# Substitutions in a nanobody designed against a Staphylococcus phage protein

The target was a phage protein from Staphylococcus.

Target sequence: MNCQTESVVRLCVRYAEQLSVFEEFTVLDILGDISVDQISDSTLYYICEKFYLLVLQNNVMGVKIIENNMETVCEVKYKKMF

Starting nanobody, numbered sequentially rather than by an antibody scheme: QVQLVESGGGLVQAGASLRLSCAASGSLSSVTISSAGWYRQAPGKQRELVAAIIWDSDITNYADSVKGRFTISRDRAKNMVYLQMNSLKPEDTAVYYCNFLYRDGDRSLKSWGQGTQVTVSS

Predicted structure:
Amino acid sequence: MNCQTESVVRLCVRYAEQLSVFEEFTVLDILGDISVDQISDSTLYYICEKFYLLVLQNNVMGVKIIENNMETVCEVKYKKMF
Amino acid sequence: QVQLVESGGGLVQAGASLRLSCAASGSLSSVTISSAGWYRQAPGKQRELVAAIIWDSDITNYADSVKGRFTISRDRAKNMVYLQMNSLKPEDTAVYYCNFLYRDGDRSLKSWGQGTQVTVSS
Repeated sequence: MNCQTESVVRLCVRYAEQLSVFEEFTVLDILGDISVDQISDSTLYYICEKFYLLVLQNNVMGVKIIENNMETVCEVKYKKMF
Repeated sequence: QVQLVESGGGLVQAGASLRLSCAASGSLSSVTISSAGWYRQAPGKQRELVAAIIWDSDITNYADSVKGRFTISRDRAKNMVYLQMNSLKPEDTAVYYCNFLYRDGDRSLKSWGQGTQVTVSS
């Protein structure tokens, strides 16, 4: 497990928790907004998966899944509810 | 590829119970299941989360509308996930879909079943 990758996951969580109420987003949107690029596909999938699991565990304050019918975990859409 | 089949839906009266089952099959020896869940979609509405379970722990999450009435569980040996639905209400009427999140090599993928109809009459 890459410690830098875990730091990116934590940044995504903090970023999502500070979004405006009712804002919709994907993890790819967040990664673009925080200028994370030049990562491998495996690292990208790990970040997307970890974020998804954290939301399922209610560990991302105010964030819920609103679209989950896509094949890949990076395409899951979330919404800031509060 | 992981293939999912739901069963257990039907037409029942309000207050009744149903138990949904979802079986994962396919080439499972090369994949690691991370989580499973149940979603539902009523006509004219978006698909919404009903319940989720983290595969290797007892951590669960439920929609507020079903807390205390529905229970998700899984059988790791059989690659099954279940939804026990008690005290059913007409507003629980929907197509219920199971989903698995799994890792296949370096990729995290989701599989969905084709759905099972639950209809609750008043």

All structures and changes in binding described here were predicted by computation, not measured.

## D106Q

The D106Q design looked like a wash in predicted binding against the starting nanobody, which remained the template, the best design so far. In the binder's CDR3, aspartate and glutamine both rested against target S42. This contact apparently did not depend on a negative charge.

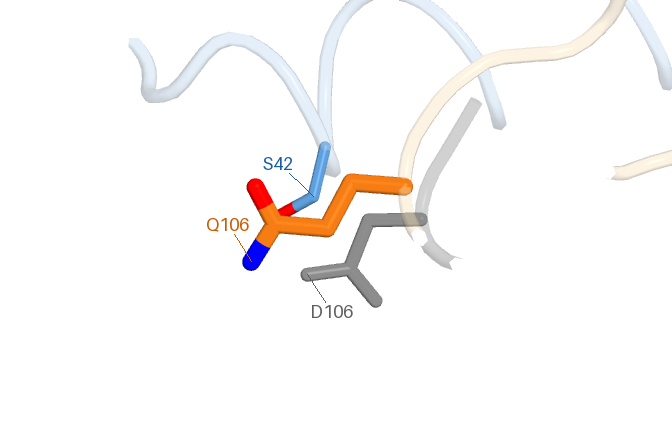
D106Q beside target S42, with the old side chain in gray, the new one in orange and target residues in blue. Only one of the repeated predictions is pictured each time, with dashes for its possible hydrogen bonds; some don't hold up in repeat predictions, and the text doesn't count them.

## N61V/L101P/R107S/L109K

Carrying N61V/L101P/R107S/L109K, the binder was predicted to interact far more weakly than the template and could not be placed reliably on the target. In the template, CDR2 residue N61 hydrogen-bonded to target N58 and the backbone of target L56. In CDR3, L101 lay against target Y52, L53 and V73, R107 met target Y45, and L109 grazed target E71.

Valine cannot form side-chain hydrogen bonds, and proline restricts the backbone while offering less nonpolar surface than leucine. Either could have contributed, but their effects were not separated.

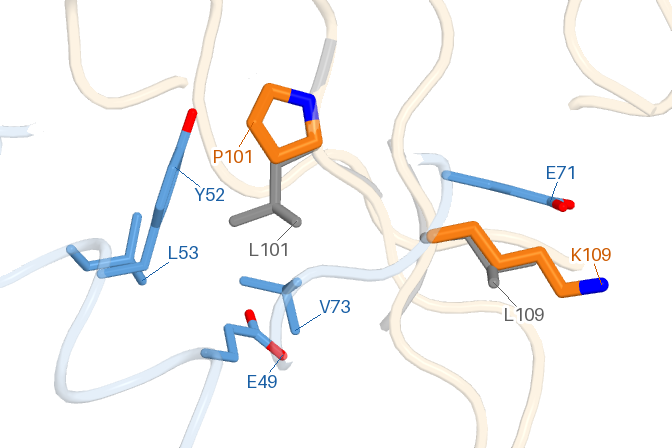
L101P and L109K overlaid on the template's pose, near target E49, Y52, L53, E71 and V73.

## S34R

With S34R, predicted target binding was enhanced. The serine in CDR1 had hydrogen-bonded to target E49. Arginine formed a salt bridge with that glutamate and packed against both it and target L53. Its length and charge probably suited this helix, where an acidic residue sits one turn from a nonpolar one. Target E49 now paired with two binder arginines, R34 and R103, and this design became the template.

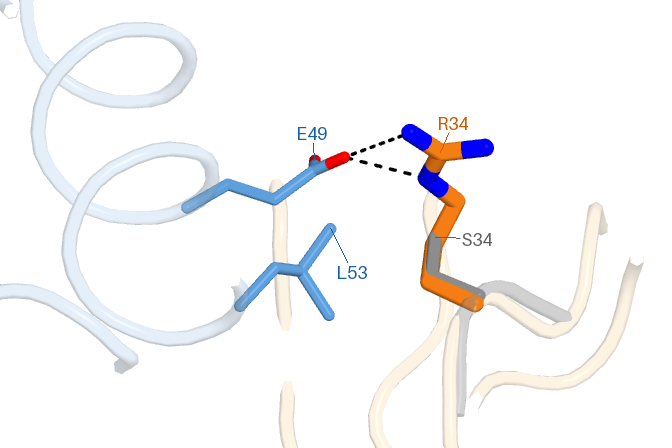
S34R with target E49 and L53.

## S35T

The S35T design looked like a large step backward in the predictions and was set aside. The CDR1 serine had only brushed target Y52, L53 and L56, yet with threonine no dependable bound arrangement emerged. Threonine keeps the hydroxyl and adds just a methyl group, and the contacts did not explain so large a loss.

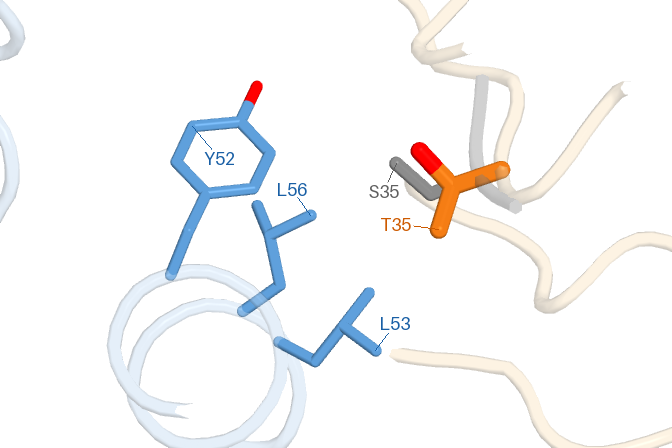
S35T near target Y52, L53 and L56.

## R34S/S35D/R103Y/K110R

Carrying R34S/S35D/R103Y/K110R, the binder had a far weaker modelled interaction than the template, and its position was uncertain. The substitutions removed both arginines that paired with target E49 and added an acid nearby, plausibly spoiling the charge match. They also replaced CDR3 residue K110, which had lain against target Y52, N68 and V76 and hydrogen-bonded to the target backbone from M70 to T72. This design alone could not apportion the loss.

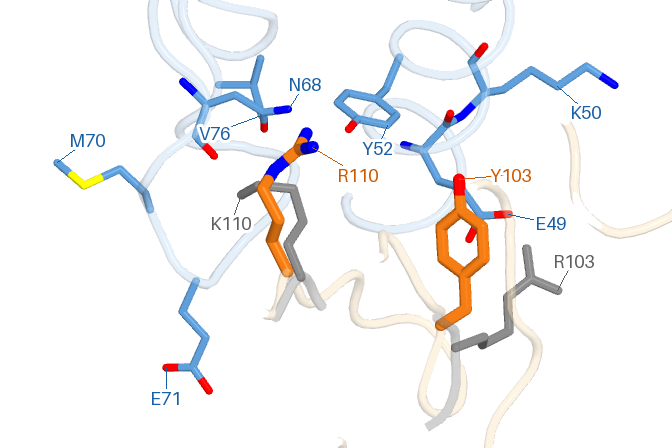
K110R and R103Y overlaid on the template's pose, with target residues including E49, Y52, N68 and V76.

## A52Y/L101F/R103E/K110Y

With A52Y/L101F/R103E/K110Y, computed binding was greatly diminished, and no reliable complex was obtained. Binder A52, in CDR2, had touched target L56, while binder L101 and K110 both contacted target Y52. Three new aromatic rings may have crowded this surface, and R103E put a negative charge where a positive one had paired with target E49. Neither explanation was tested separately, and the template was unchanged.

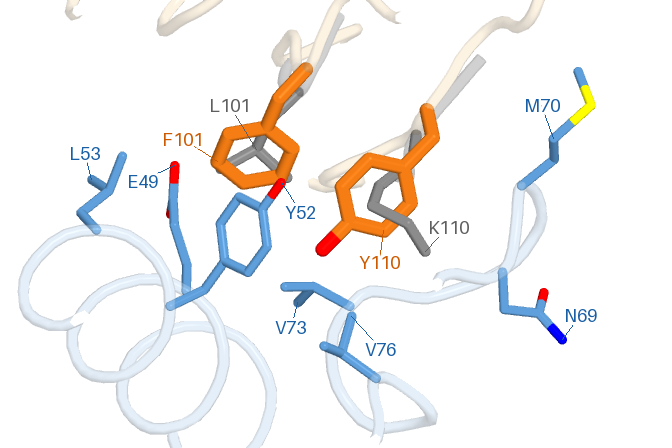
K110Y and L101F with target residues including Y52, L53, M70, V73 and V76.

## S108V

The S108V design looked about even with the template in predicted binding and was not adopted. The CDR3 serine had packed against target E49 and V73 and hydrogen-bonded to the glutamate. Valine gave up that bond, kept the packing, reached target Y45 and gained a backbone hydrogen bond with target V73. Elsewhere, binder L109 met target T72, while binder R34 lost touch with target L53. The gains and losses appeared to cancel.

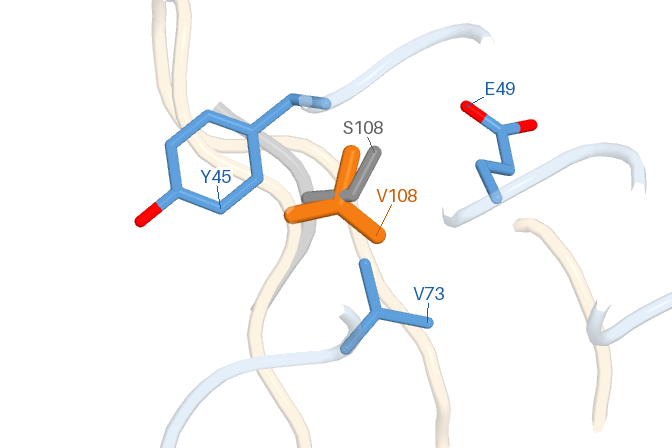
S108V with target Y45, E49 and V73.

## R107K

Carrying R107K, the binder formed a predicted interaction that roughly matched that of the template, which was retained. The CDR3 arginine had both packed against and hydrogen-bonded to target Y45. Lysine, also long and positively charged, kept only the packing, which suggested that the hydrogen bond contributed little.

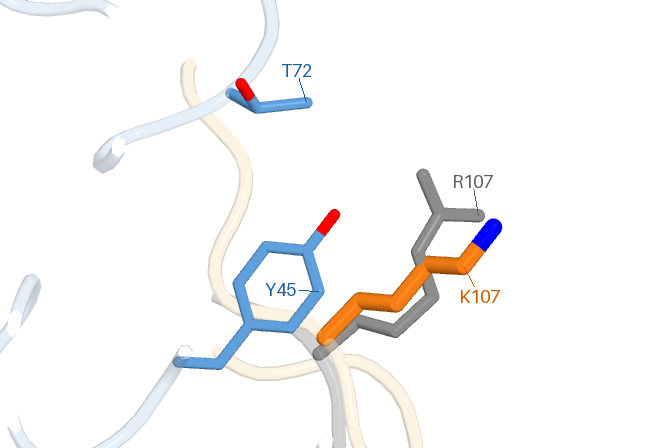
R107K with target Y45 and T72.

## S35D

With S35D, predicted binding fell steeply, and the binder had no well-defined placement. The template's serine sat at the edge of target Y52, L53 and L56. A carboxylate is costly to strip of water, and this largely nonpolar patch probably offered little in return. S35D alone could therefore have accounted for the loss in R34S/S35D/R103Y/K110R, although the other three substitutions were not necessarily harmless.

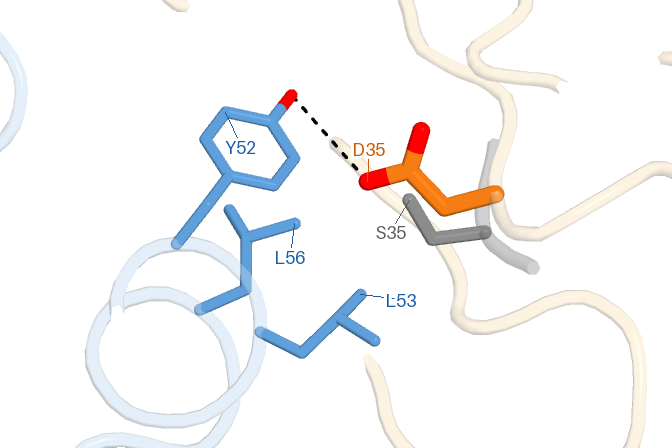
S35D near target Y52, L53 and L56.

## I54L

The I54L design looked like a step backward in predicted binding. The CDR2 isoleucine had contacted target L56 and Q57, whereas leucine kept only Q57, and binder R34 also lost its contact with target L53. Because these side chains share a size and differ in where they branch, shape was the likely cause. Isoleucine stayed in the template.

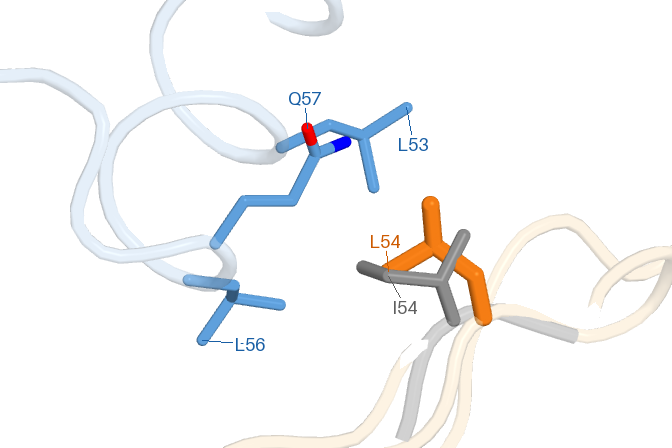
I54L with target L53, L56 and Q57.

## S108R

Carrying S108R, the binder was expected to interact far more weakly than the template, and no convincing bound structure was found. Another positive charge near target E49 might seem attractive, but the serine sat directly against target E49 and V73. Since valine had been tolerated there, arginine was probably too long for the space, or poorly suited to a site already served by two binder arginines.

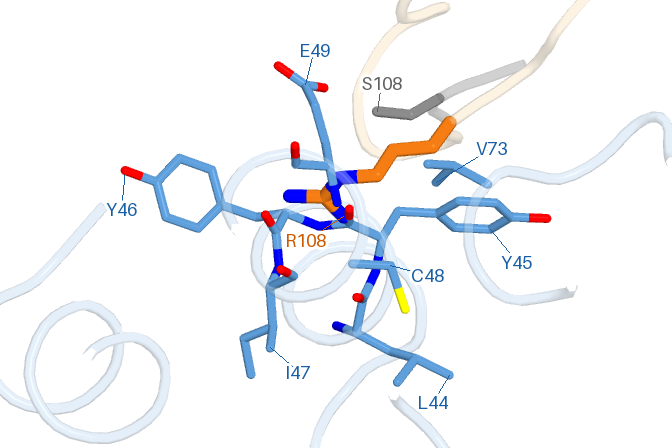
S108R overlaid on the template's pose, beside target residues L44 through E49 and V73.

## I54W/I59Y/R103K/D106H

With I54W/I59Y/R103K/D106H, modelled binding was sharply reduced relative to the template, leaving the new contacts uncertain. In CDR2, I54 had rested on target L56 and Q57, and I59 on target Q57, so two large rings may have fitted poorly at the end of that helix. In CDR3, R103K kept the charge but changed the group available to target E49, and D106H replaced the residue touching target S42. No single substitution could be blamed.

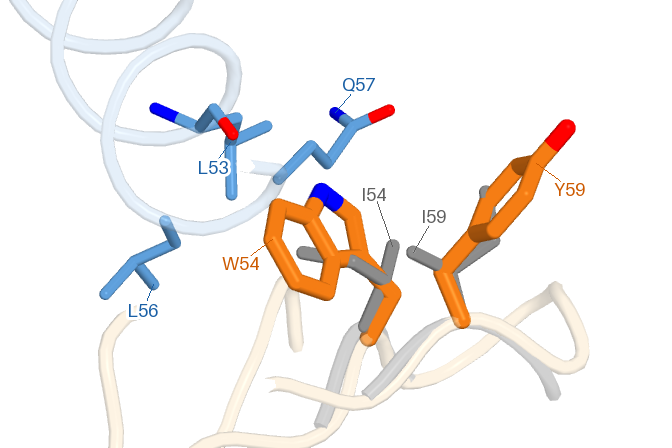
I59Y and I54W overlaid on the template's pose, near target L53, L56 and Q57.

## K110M

The K110M design looked like a large improvement in predicted binding. In CDR3, methionine preserved lysine's packing against target Y52, N68 and V76, along with the backbone hydrogen bond to target E71. It gave up hydrogen bonds to the backbone of target M70 and T72 but added contact with target V73. A site lined by a tyrosine and two valines probably favored a nonpolar side chain, since lysine's hydrogen bonds may not have repaid the cost of burying its charge.

The surrounding contacts also shifted. Binder Y39 gained a hydrogen bond to target Y52 as binder N99 lost one, and binder W112 lost its bond to the backbone of target N68. Binder N61 and S108 gained packing against target L56 and Y45, respectively. The template now carried S34R/K110M.

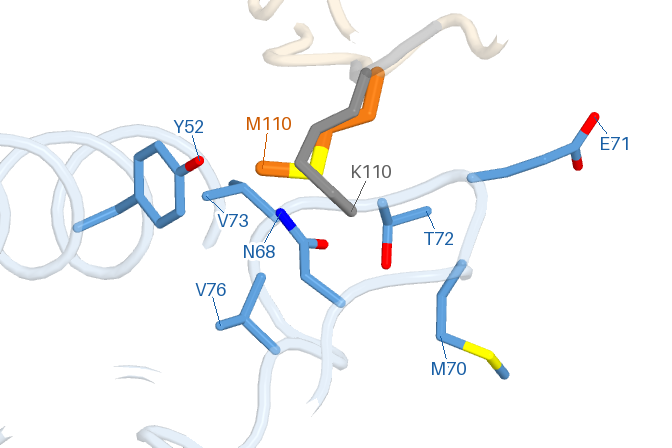
K110M with target Y52, N68, M70, E71, T72, V73 and V76.

## S35T/R107K/S108V/M110F

Carrying S35T/R107K/S108V/M110F, the binder formed a stronger predicted interaction than the template and replaced it. F110 lost methionine's contact with target N68 but retained target Y52, V73 and V76, and also packed along target M70, E71 and T72. Its backbone bond to target E71 persisted. Binder V108 traded serine's hydrogen bond to target E49 for packing and a backbone bond with target V73. Binder T35 settled against target Y52, and K107 stayed on target Y45. Target L53 gained contact with binder I54 while losing binder R34 and L101.

Broader nonpolar packing was a plausible source of the gain, but no substitution could be credited alone. Notably, S35T had been very damaging by itself in an earlier template, so its effect appeared to depend on the surrounding sequence.

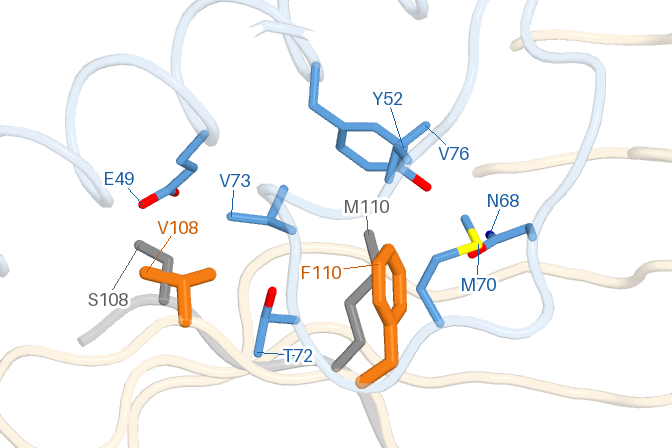
M110F and S108V with target E49, Y52, N68, M70, T72, V73 and V76.

## I54Y

With I54Y, predicted target binding was diminished, and the substitution was dropped. Tyrosine kept isoleucine's packing against target L53 and Q57 and added hydrogen bonds to Q57 and the L53 backbone. However, binder I59 lost contact with target Q57, and framework residues Y39 and R47 lost hydrogen bonds to target N68 and N69, respectively. The larger ring may have shifted the binder, costing more across the interface than it gained locally.

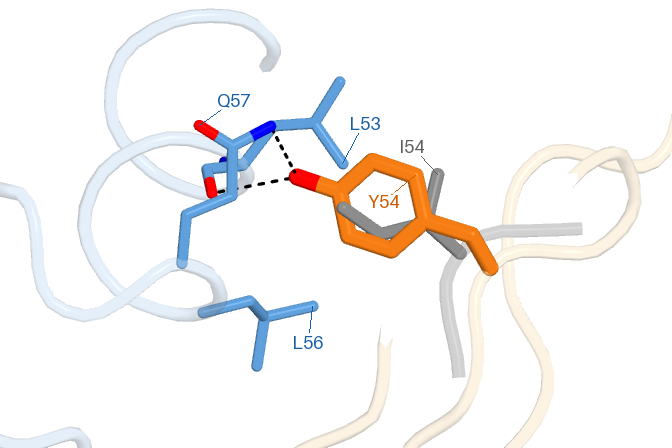
I54Y with target L53, L56 and Q57.

## R34Y/L101V/V108Y/L109N

The R34Y/L101V/V108Y/L109N design looked like a major step backward, with no trustworthy predicted complex. R34Y removed a salt bridge to target E49, and L101V shortened a side chain that had reached target Y52 and V73. V108Y introduced a large ring where valine had fitted among target Y45, E49 and V73, while L109N made the residue against target T72 polar. Any of these could have contributed, and the template stood.

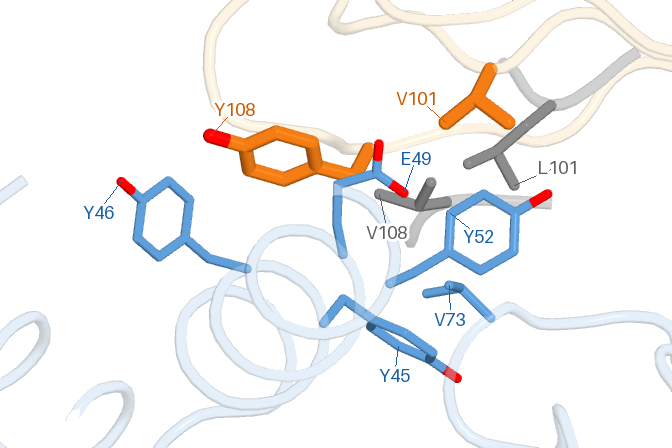
V108Y and L101V with target Y45, Y46, E49, Y52 and V73.

## S34R/S35T/R107K/S108V/K110F and the target's preferences

The best design carried S34R/S35T/R107K/S108V/K110F and was predicted to bind far better than the starting nanobody, with a confidently modelled interface.

Final sequence: QVQLVESGGGLVQAGASLRLSCAASGSLSSVTIRTAGWYRQAPGKQRELVAAIIWDSDITNYADSVKGRFTISRDRAKNMVYLQMNSLKPEDTAVYYCNFLYRDGDKVLFSWGQGTQVTVSS

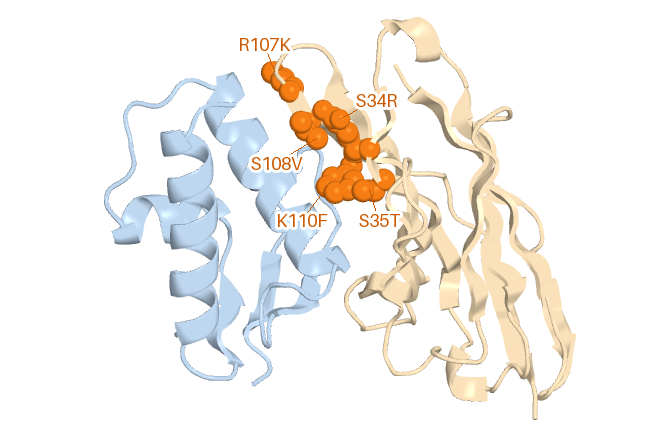
The final complex, with the target in pale blue, the binder in pale orange and side chains that differ from the start as orange spheres.

The predictions favored nonpolar side chains against target Y52, V73 and V76. Binder position 110 gave the clearest evidence: methionine far outperformed lysine, and phenylalanine served in the best combination, with L101 covering part of the same patch. They also favored positive charge at target E49, supplied by binder R34 and R103, although only position 34 was tested alone.

Around these anchors, fit appeared to matter most. Binder position 108 suited compact serine or valine, and position 54 preferred isoleucine to leucine or tyrosine. Position 35 suited a small, neutral residue, with threonine accepted only alongside other substitutions. Positions 106 and 107 tolerated modest changes. Hydrogen bonds from binder Y39, R47, N61 and W112, and backbone pairing with target E71 and V73, rounded out the interface.

The predictions argued against an acid at binder position 35 or arginine at 108. Every design that replaced an arginine paired with target E49, or introduced several aromatic rings together, also fared far worse, though each carried other substitutions. Added hydrogen bonds brought no assured gain when contacts elsewhere were lost.